# Swapping residues in a minibinder against a bacterial nitroreductase

Target nitroreductase: MADPIKEASDSGWIAKHRDLYLENGEAGHMWDSAIAGGPGPIPTLLLFTTGRKSGKESIMPLIYGDIESGVVIIASKGGNPSHPGWYHNLMNQNEVKVQVKNDVYQAKTRIISGNERESVWKMMAELYPPYNDYQAATERHIPVIALERI

Starting minibinder: QGFFSRIFSEAKEKFSKNGGSEEYKELLKEMKQIKRLVEEIVDDMIELAEDEEVDKEYKEELQGILDELNEAEDPAEYGKLFKKIDKQIIKLI

Here is the predicted structure of the unmutated complex.
């Protein structure tokens, strides 16, 4: 029988996961998505944005997938009808800092659309199946965003 | 069934299969430990709700749940609060 204290203590806490990632990107790369209903360990990156009004740095751990031109992230906010704050910050910037494992680099953004979007969404939902539930929960066209190394 | 609701259910099942007053005392002890851990996790989620221009309502909702957890005296109320947390965590994804 599972030990609920240990299981909850071992869960992938999101801010603690971010802190681990900042300390050692190899250690933080795989995030246990079970806390959010996911399939367990999945790859994450850190997205560094600047608050569009406050000017303060925001560091957000996000699920990502690989595409030929870079990495991709999804602004799903669990199917909420509004975009996540990091998406608004990201759209207010020409360049964004990204960390994948211990590789820190600058990237430009590209909103993925059309047939490419459909293919990328399918890949991302294979990685993290709840994305399909999130899209079904909202009329919002959830942005799919490529981050391409400059 | 969400992650926190499952943890709560597993703790209840662990001790109800055994019965007895000593098992009940262990259940209460375990529930208090789980409550403290969940409070830490909710505080962690509040830390990530950084952008007050967009995420202020979400942060306030999480703070409300945390306050209810801190004030809850009856472990029976934990299940309802854990269901609320399950619904809030996906908004970080």
């Amino acid at each position: 029988m599972a030990d609920p204290i240990k299981e909850a203590s071992d869960s992938g806490w999101i801010a603690k996961h971010r802190d681990l990632y900042l300390e050692n990107g190899e250690a933080g790369h795989m995030w246990d998505s079970a806390i959010a209903g996911g399939p367990g360990p999945i790859p994450t990156l850190l997205l560094f944005t600047t608050g569009r009004k406050s000017g303060k740095e925001s560091i957000m751990p996000l699920i990502y997938g690989d595409i030929e031109s870079g990495v991709v992230i999804i602004a799903s906010k669990g199917g909420n009808p509004s975009h996540p704050g990091w998406y608004h910050n990201l759209m207010n910037q020409n360049e964004v800092k990204v960390q994948v494992k211990n590789d820190v680099y600058q990237a430009k953004t590209r909103i993925i659309s059309g047939n490419e979007r459909e293919s990328v969404w399918k890949m991302m939902a294979e990685l993290y199946p709840p994305y399909n539930d999130y899209q079904a929960a909202t009329e919002r066209h959830i942005p799919v965003i490529a981050l391409e190394r400059i | 069934q969400g992650f926190f609701s499952r943890i709560f259910s597993e703790a209840k099942e662990k001790f109800s299969k055994n019965g007895g007053s000593e098992e009940y005392k262990e259940l209460l002890k375990e529930m208090k430990q789980i409550k403290r851990l969940v409070e830490e996790i909710v505080d962690d989620m509040i830390e990530l709700a950084e952008d007050e221009e967009v995420d202020k309502e979400y942060k306030e909702e999480l703070q409300g749940i945390l306050d209810e957890l801190n004030e809850a005296e009856d472990p029976a109320e934990y299940g309802k609060l854990f269901k609320k947390i399950d619904k809030q965590i996906i908004k970080l994804i």

Every structure and effect described here comes from a computer prediction of the complex, not from measurement.

## Design 1: Val54→Tyr

Does Val54→Tyr strengthen or weaken the complex? It is predicted to strengthen it greatly. In this binder loop, valine rests against the target's Gly85 and His88. Tyrosine spreads across the target's Lys77, Pro84, Gly85 and Trp86, and its broad ring probably covers surface that valine cannot reach. This design becomes the reference.

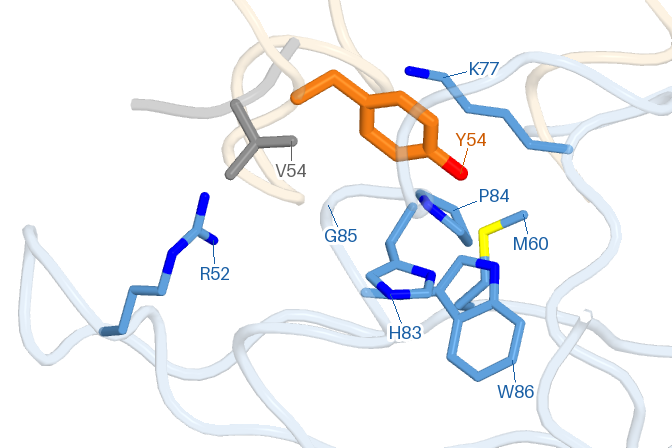
Val54→Tyr near the target's Lys77, Pro84, Gly85 and Trp86, with the old side chain gray, the new one orange and target residues blue. Dashes in these pictures mark polar contacts in a single prediction; the text counts only contacts that most of the models share.

## Design 2: Glu10→Gln/Glu52→Asn

Would Glu10→Gln/Glu52→Asn make a stronger or a weaker candidate? Stronger, the prediction suggests. Gln10, in helix 1, only grazes the target but removes a negative charge near the target's Glu7. Asn52, at the end of helix 2, gives up a hydrogen bond to the target's Ser58 while still bonding to the Ile59 backbone and touching Met60. Either swap could be responsible, and both enter the reference.

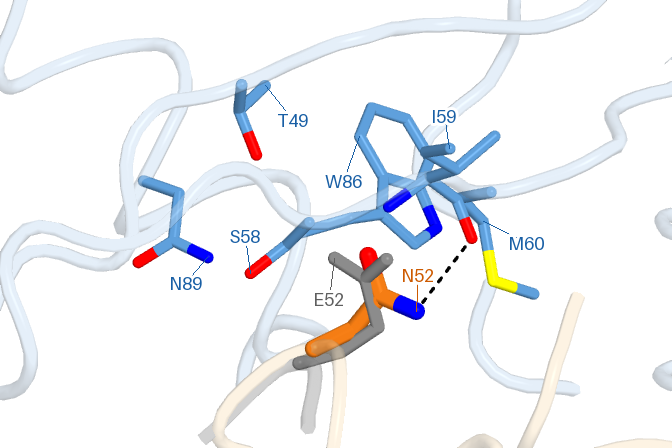
Glu52→Asn beside the target's Ser58, Ile59, Met60 and Asn89.

## Design 3: Ile34→Leu

Can the Ile34→Leu variant out-bind the reference? No, it is predicted to tie. Both side chains lie against the target's Pro4 and Ile5, so this helix 2 position seems to accept either hydrophobic shape. The reference keeps isoleucine.

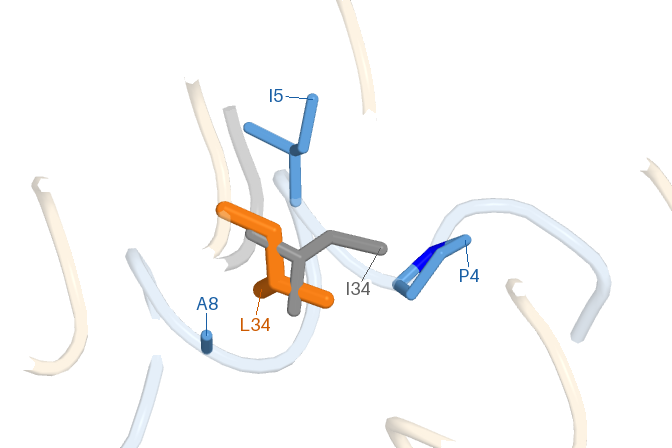
Ile34→Leu with the target's Pro4, Ile5 and Ala8.

## Design 4: Ile93→Gly

After Ile93→Gly, does the binder hold the target more or less avidly? Less avidly, by prediction. The binder's terminal isoleucine nestles against the target's Trp31 and Tyr128, and its backbone bonds to Ser76. Glycine offers only a backbone hydrogen bond to the target's Trp86, which probably cannot repay the lost hydrophobic contact. Ile93 stays.

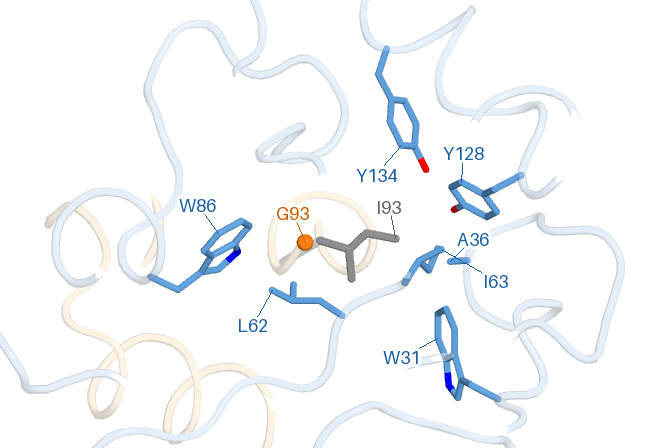
Ile93→Gly among the target's Trp31, Trp86, Tyr128 and Tyr134.

## Design 5: Ala11→Lys/Leu48→Arg

What would you expect Ala11→Lys/Leu48→Arg to do to binding? Probably nothing, according to the model. Lys11 loses alanine's contact with the target's Pro4. Leu48 sits on the target's Ile14 and Ala15, whereas arginine lies along Ile14, Met60 and Pro61 and bonds to the backbone of Trp13 and Ile14. The swaps may offset each other, or both may be neutral. Neither is kept.

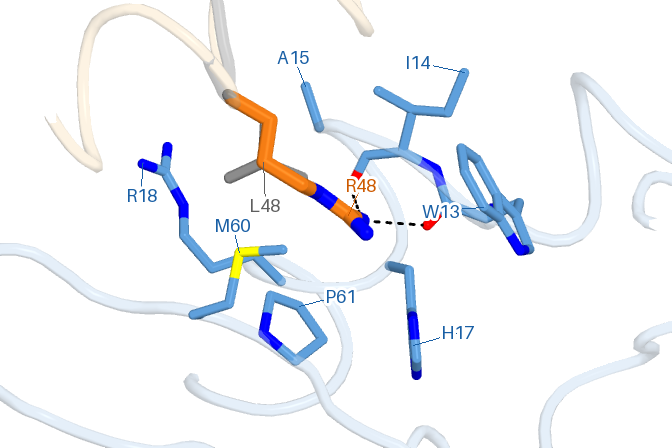
Leu48→Arg near the target's Trp13, Ile14, Met60 and Pro61.

## Design 6: Phe4→Pro

Does Phe4→Pro tighten or loosen the complex? The predicted complex is much weaker. Phenylalanine leans on the target's Ile35, while proline finds no lasting contact. Lacking a backbone NH, proline may also disturb the start of helix 1. The reference is unchanged.

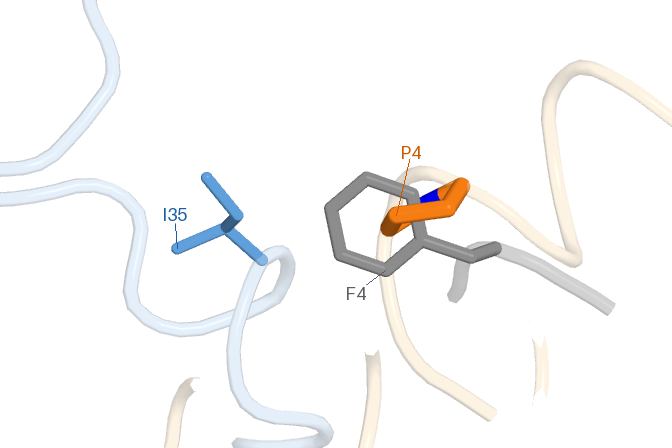
Phe4→Pro beside the target's Ile35.

## Design 7: Phe4→Ile

Would the Phe4→Ile variant be a stronger or a weaker candidate? Weaker in the model, though the drop is smaller than with proline. Isoleucine also fails to hold the target's Ile35. Hydrophobic character alone therefore seems insufficient, and the ring's reach is probably what counts. Phe4 stays.

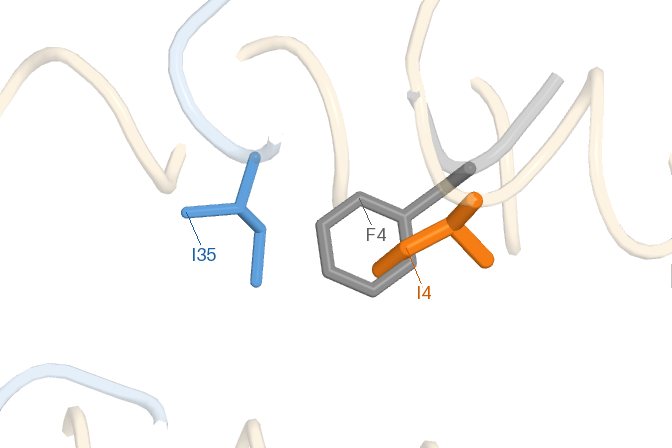
Phe4→Ile next to the target's Ile35.

## Design 8: Asn52→Asp

Can the Asn52→Asp variant bind better than the reference? No, it is predicted to fall far short. Aspartate forms a salt bridge with the target's Arg52 but abandons asparagine's contacts with Ile59, Met60 and Asn89. Charge alone is an incomplete explanation, since the original glutamate did bond to the target's Ile59 backbone. Aspartate, with neither glutamate's length nor asparagine's hydrogen bond donor, may be unable to do so. The swap is dropped.

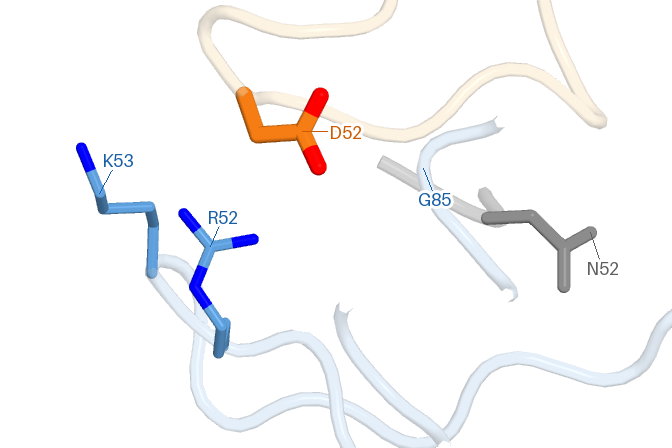
Asn52→Asp with the target's Arg52, Lys53 and Gly85, the old binder overlaid on the new pose.

## Design 9: Glu40→Lys

After Glu40→Lys, is binding more or less avid? Apparently neither, as predicted binding looks unchanged. Glutamate in helix 2 lies against the target's Trp13, and lysine only brushes it. Neither forms a salt bridge with the target, which may be why reversing the charge matters little. The reference keeps Glu40.

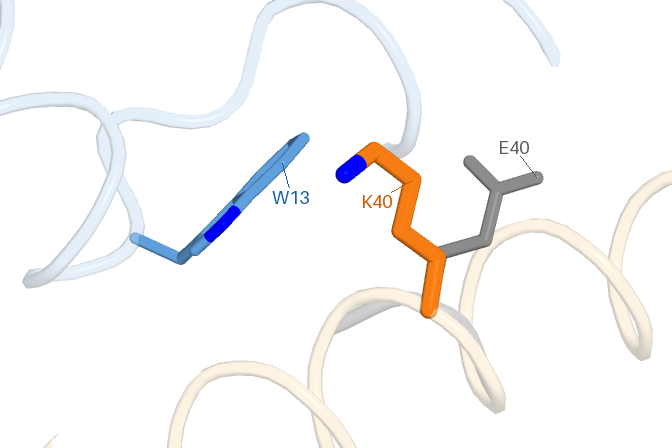
Glu40→Lys beside the target's Trp13.

## Design 10: Asn52→Phe/Leu92→Ala

What might Asn52→Phe/Leu92→Ala do to the strength of binding? It is expected to weaken it sharply. Phe52 covers the target's Ser58, Ile59, Met60 and Trp86, but its ring cannot hydrogen bond to the Ile59 backbone. In helix 4, Ala92 scarcely reaches the target's Ile14, where leucine fits closely. Either loss could explain the result, and neither swap is kept.

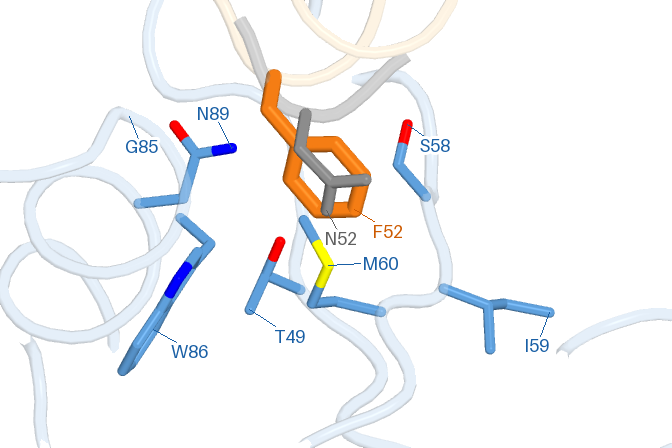
Asn52→Phe among the target's Ser58, Ile59, Met60 and Trp86.

## Design 11: Leu37→Ile/Leu48→Val

Does Leu37→Ile/Leu48→Val strengthen or weaken the complex? It strengthens it, as modelled. Ile37 keeps the target's Ile5 and Ala8 and trades Ser9 for Trp13. Val48 keeps the target's Ile14 and Ala15 and adds Met60. Elsewhere, the binder's Ile93 picks up the target's Ala36 and Tyr134. These compact, branched side chains may seat helix 2 more snugly, though their effects cannot be separated. Both join the reference.

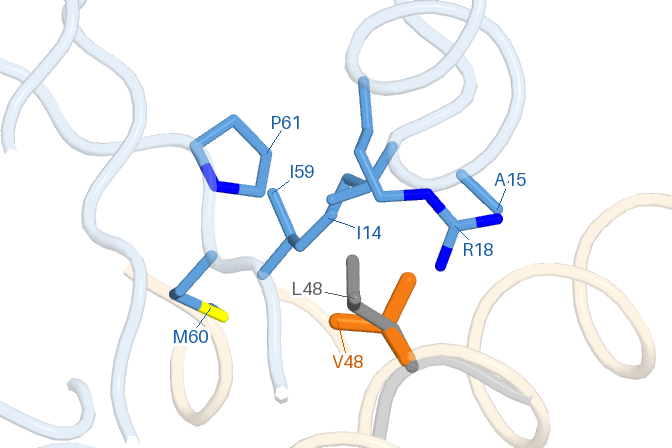
Leu48→Val near the target's Ile14, Ala15 and Met60.

## Design 12: Arg6→Ala/Asp44→Phe

Would Arg6→Ala/Asp44→Phe yield a stronger or a weaker candidate? Weaker, the prediction indicates. Ala6 loses the salt bridge to the target's Glu7. Asp44, midway along helix 2, bonds to the backbone of the target's Ile14, Ala15 and Lys16. Phenylalanine touches the same stretch but cannot accept those hydrogen bonds. Both losses are plausible causes, and the reference stands.

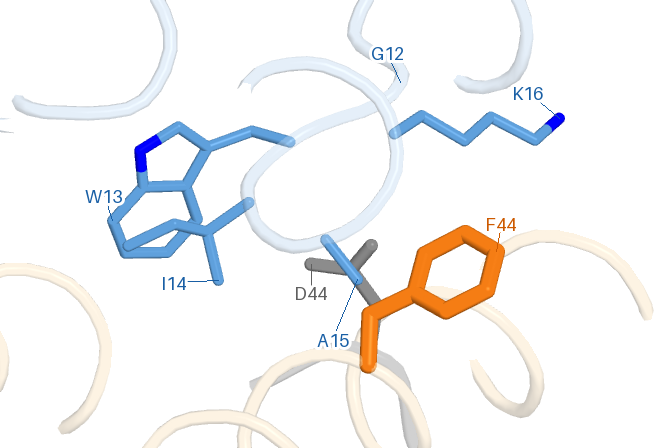
Asp44→Phe against the target's Trp13, Ile14, Ala15 and Lys16.

## Design 13: Arg6→Lys/Glu30→Arg

Can the Arg6→Lys/Glu30→Arg variant outdo the reference? No, the model has them level. Lys6 does not sustain the salt bridge to the target's Glu7, and Arg30 only skims the target's Ile5, against which glutamate rests. That bridge thus looks dispensable, hinting that Asp44 is the costlier loss in Design 12. Neither swap carries forward.

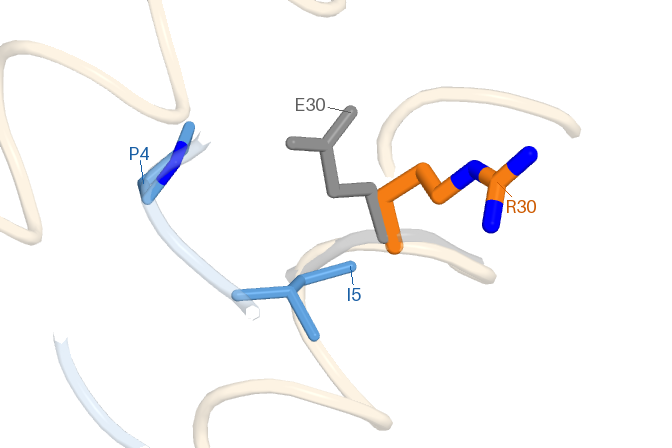
Glu30→Arg near the target's Pro4 and Ile5.

## Design 14: Glu47→Phe/Glu53→Ser

After Glu47→Phe/Glu53→Ser, does the binder grip more or less avidly? Less avidly, it seems from the prediction. Phe47 replaces a salt bridge to the target's Arg18 with simple contact, although it removes a like charge near the target's Asp19. The binder's Glu53 pairs with the target's Arg52 and hydrogen bonds along the loop from Arg52 to Ser54, whereas serine bonds only to the target's Asn89. Losing that network may be the larger cost, but neither swap is tested alone. Both glutamates stay.

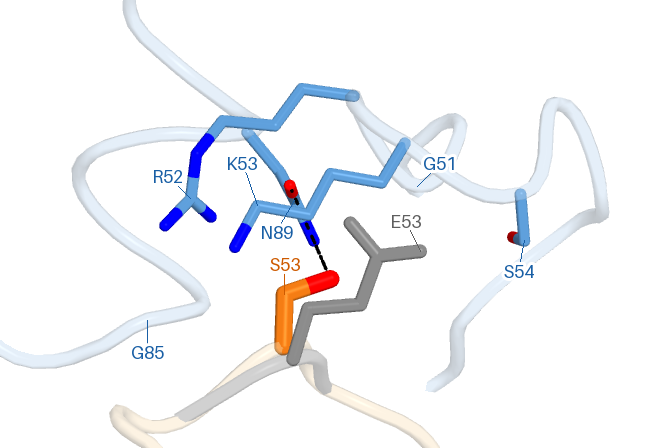
Glu53→Ser with the target's Arg52, Lys53, Ser54 and Asn89.

## Design 15: Asn52→Ala

What would you expect of Asn52→Ala? Probably weaker binding, says the model. Alanine's backbone still bonds to the target's Trp86, but the hydrogen bond to Ile59 and the side chain contacts with Met60 and Trp86 disappear. As with aspartate and phenylalanine, a weaker prediction accompanies loss of the bond to the target's Ile59. Asn52 stays.

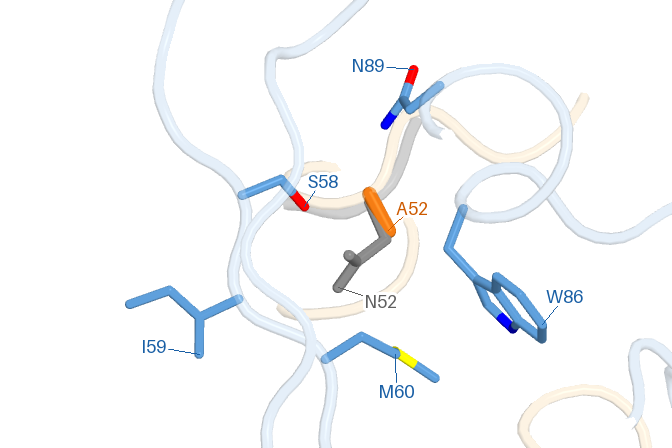
Asn52→Ala beside the target's Ile59, Met60 and Trp86.

## What this target wants

Design 11 is the best overall. It carries Glu10→Gln/Leu37→Ile/Leu48→Val/Glu52→Asn/Val54→Tyr and is predicted to bind far better than the starting minibinder, with a confidently modelled interface.

Final minibinder: QGFFSRIFSQAKEKFSKNGGSEEYKELLKEMKQIKRIVEEIVDDMIEVAEDNEYDKEYKEELQGILDELNEAEDPAEYGKLFKKIDKQIIKLI

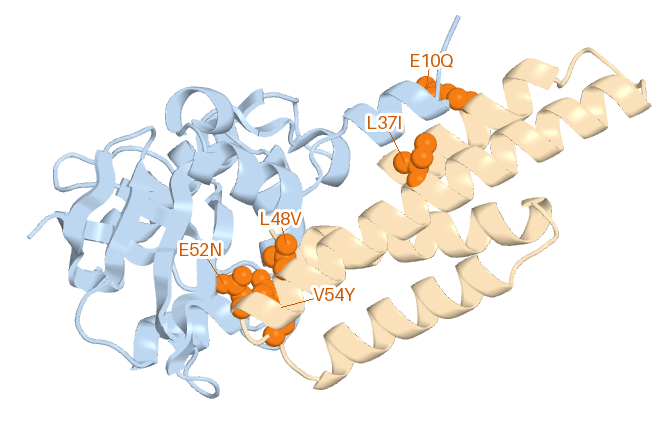
The whole final complex, with the target pale blue, the binder pale orange and side chains that differ from the start as orange spheres.

The predictions favor large hydrophobic side chains at three binder positions: Tyr54 over the target's Pro84 to Trp86, Phe4 on the target's Ile35, and Ile93 against the target's Trp31, Tyr128 and Tyr134. Along helix 2, they favor Ile37 and Val48 as a pair, facing the target's Ile5, Trp13, Ile14 and Met60.

Where the target exposes its backbone, the predictions favor polar partners, most clearly the binder's Asn52 at the target's Ile59. The binder's Asp44, Glu47, Glu53 and Leu92 also look worth keeping, though that evidence comes from paired swaps. Binder positions 34 and 40 appear tolerant, as do 6 and 30 when changed together.

The predictions argue against shrinking the binder's Phe4 or Ile93, putting aspartate or alanine at its position 52, and trading backbone hydrogen bonds for aromatic bulk.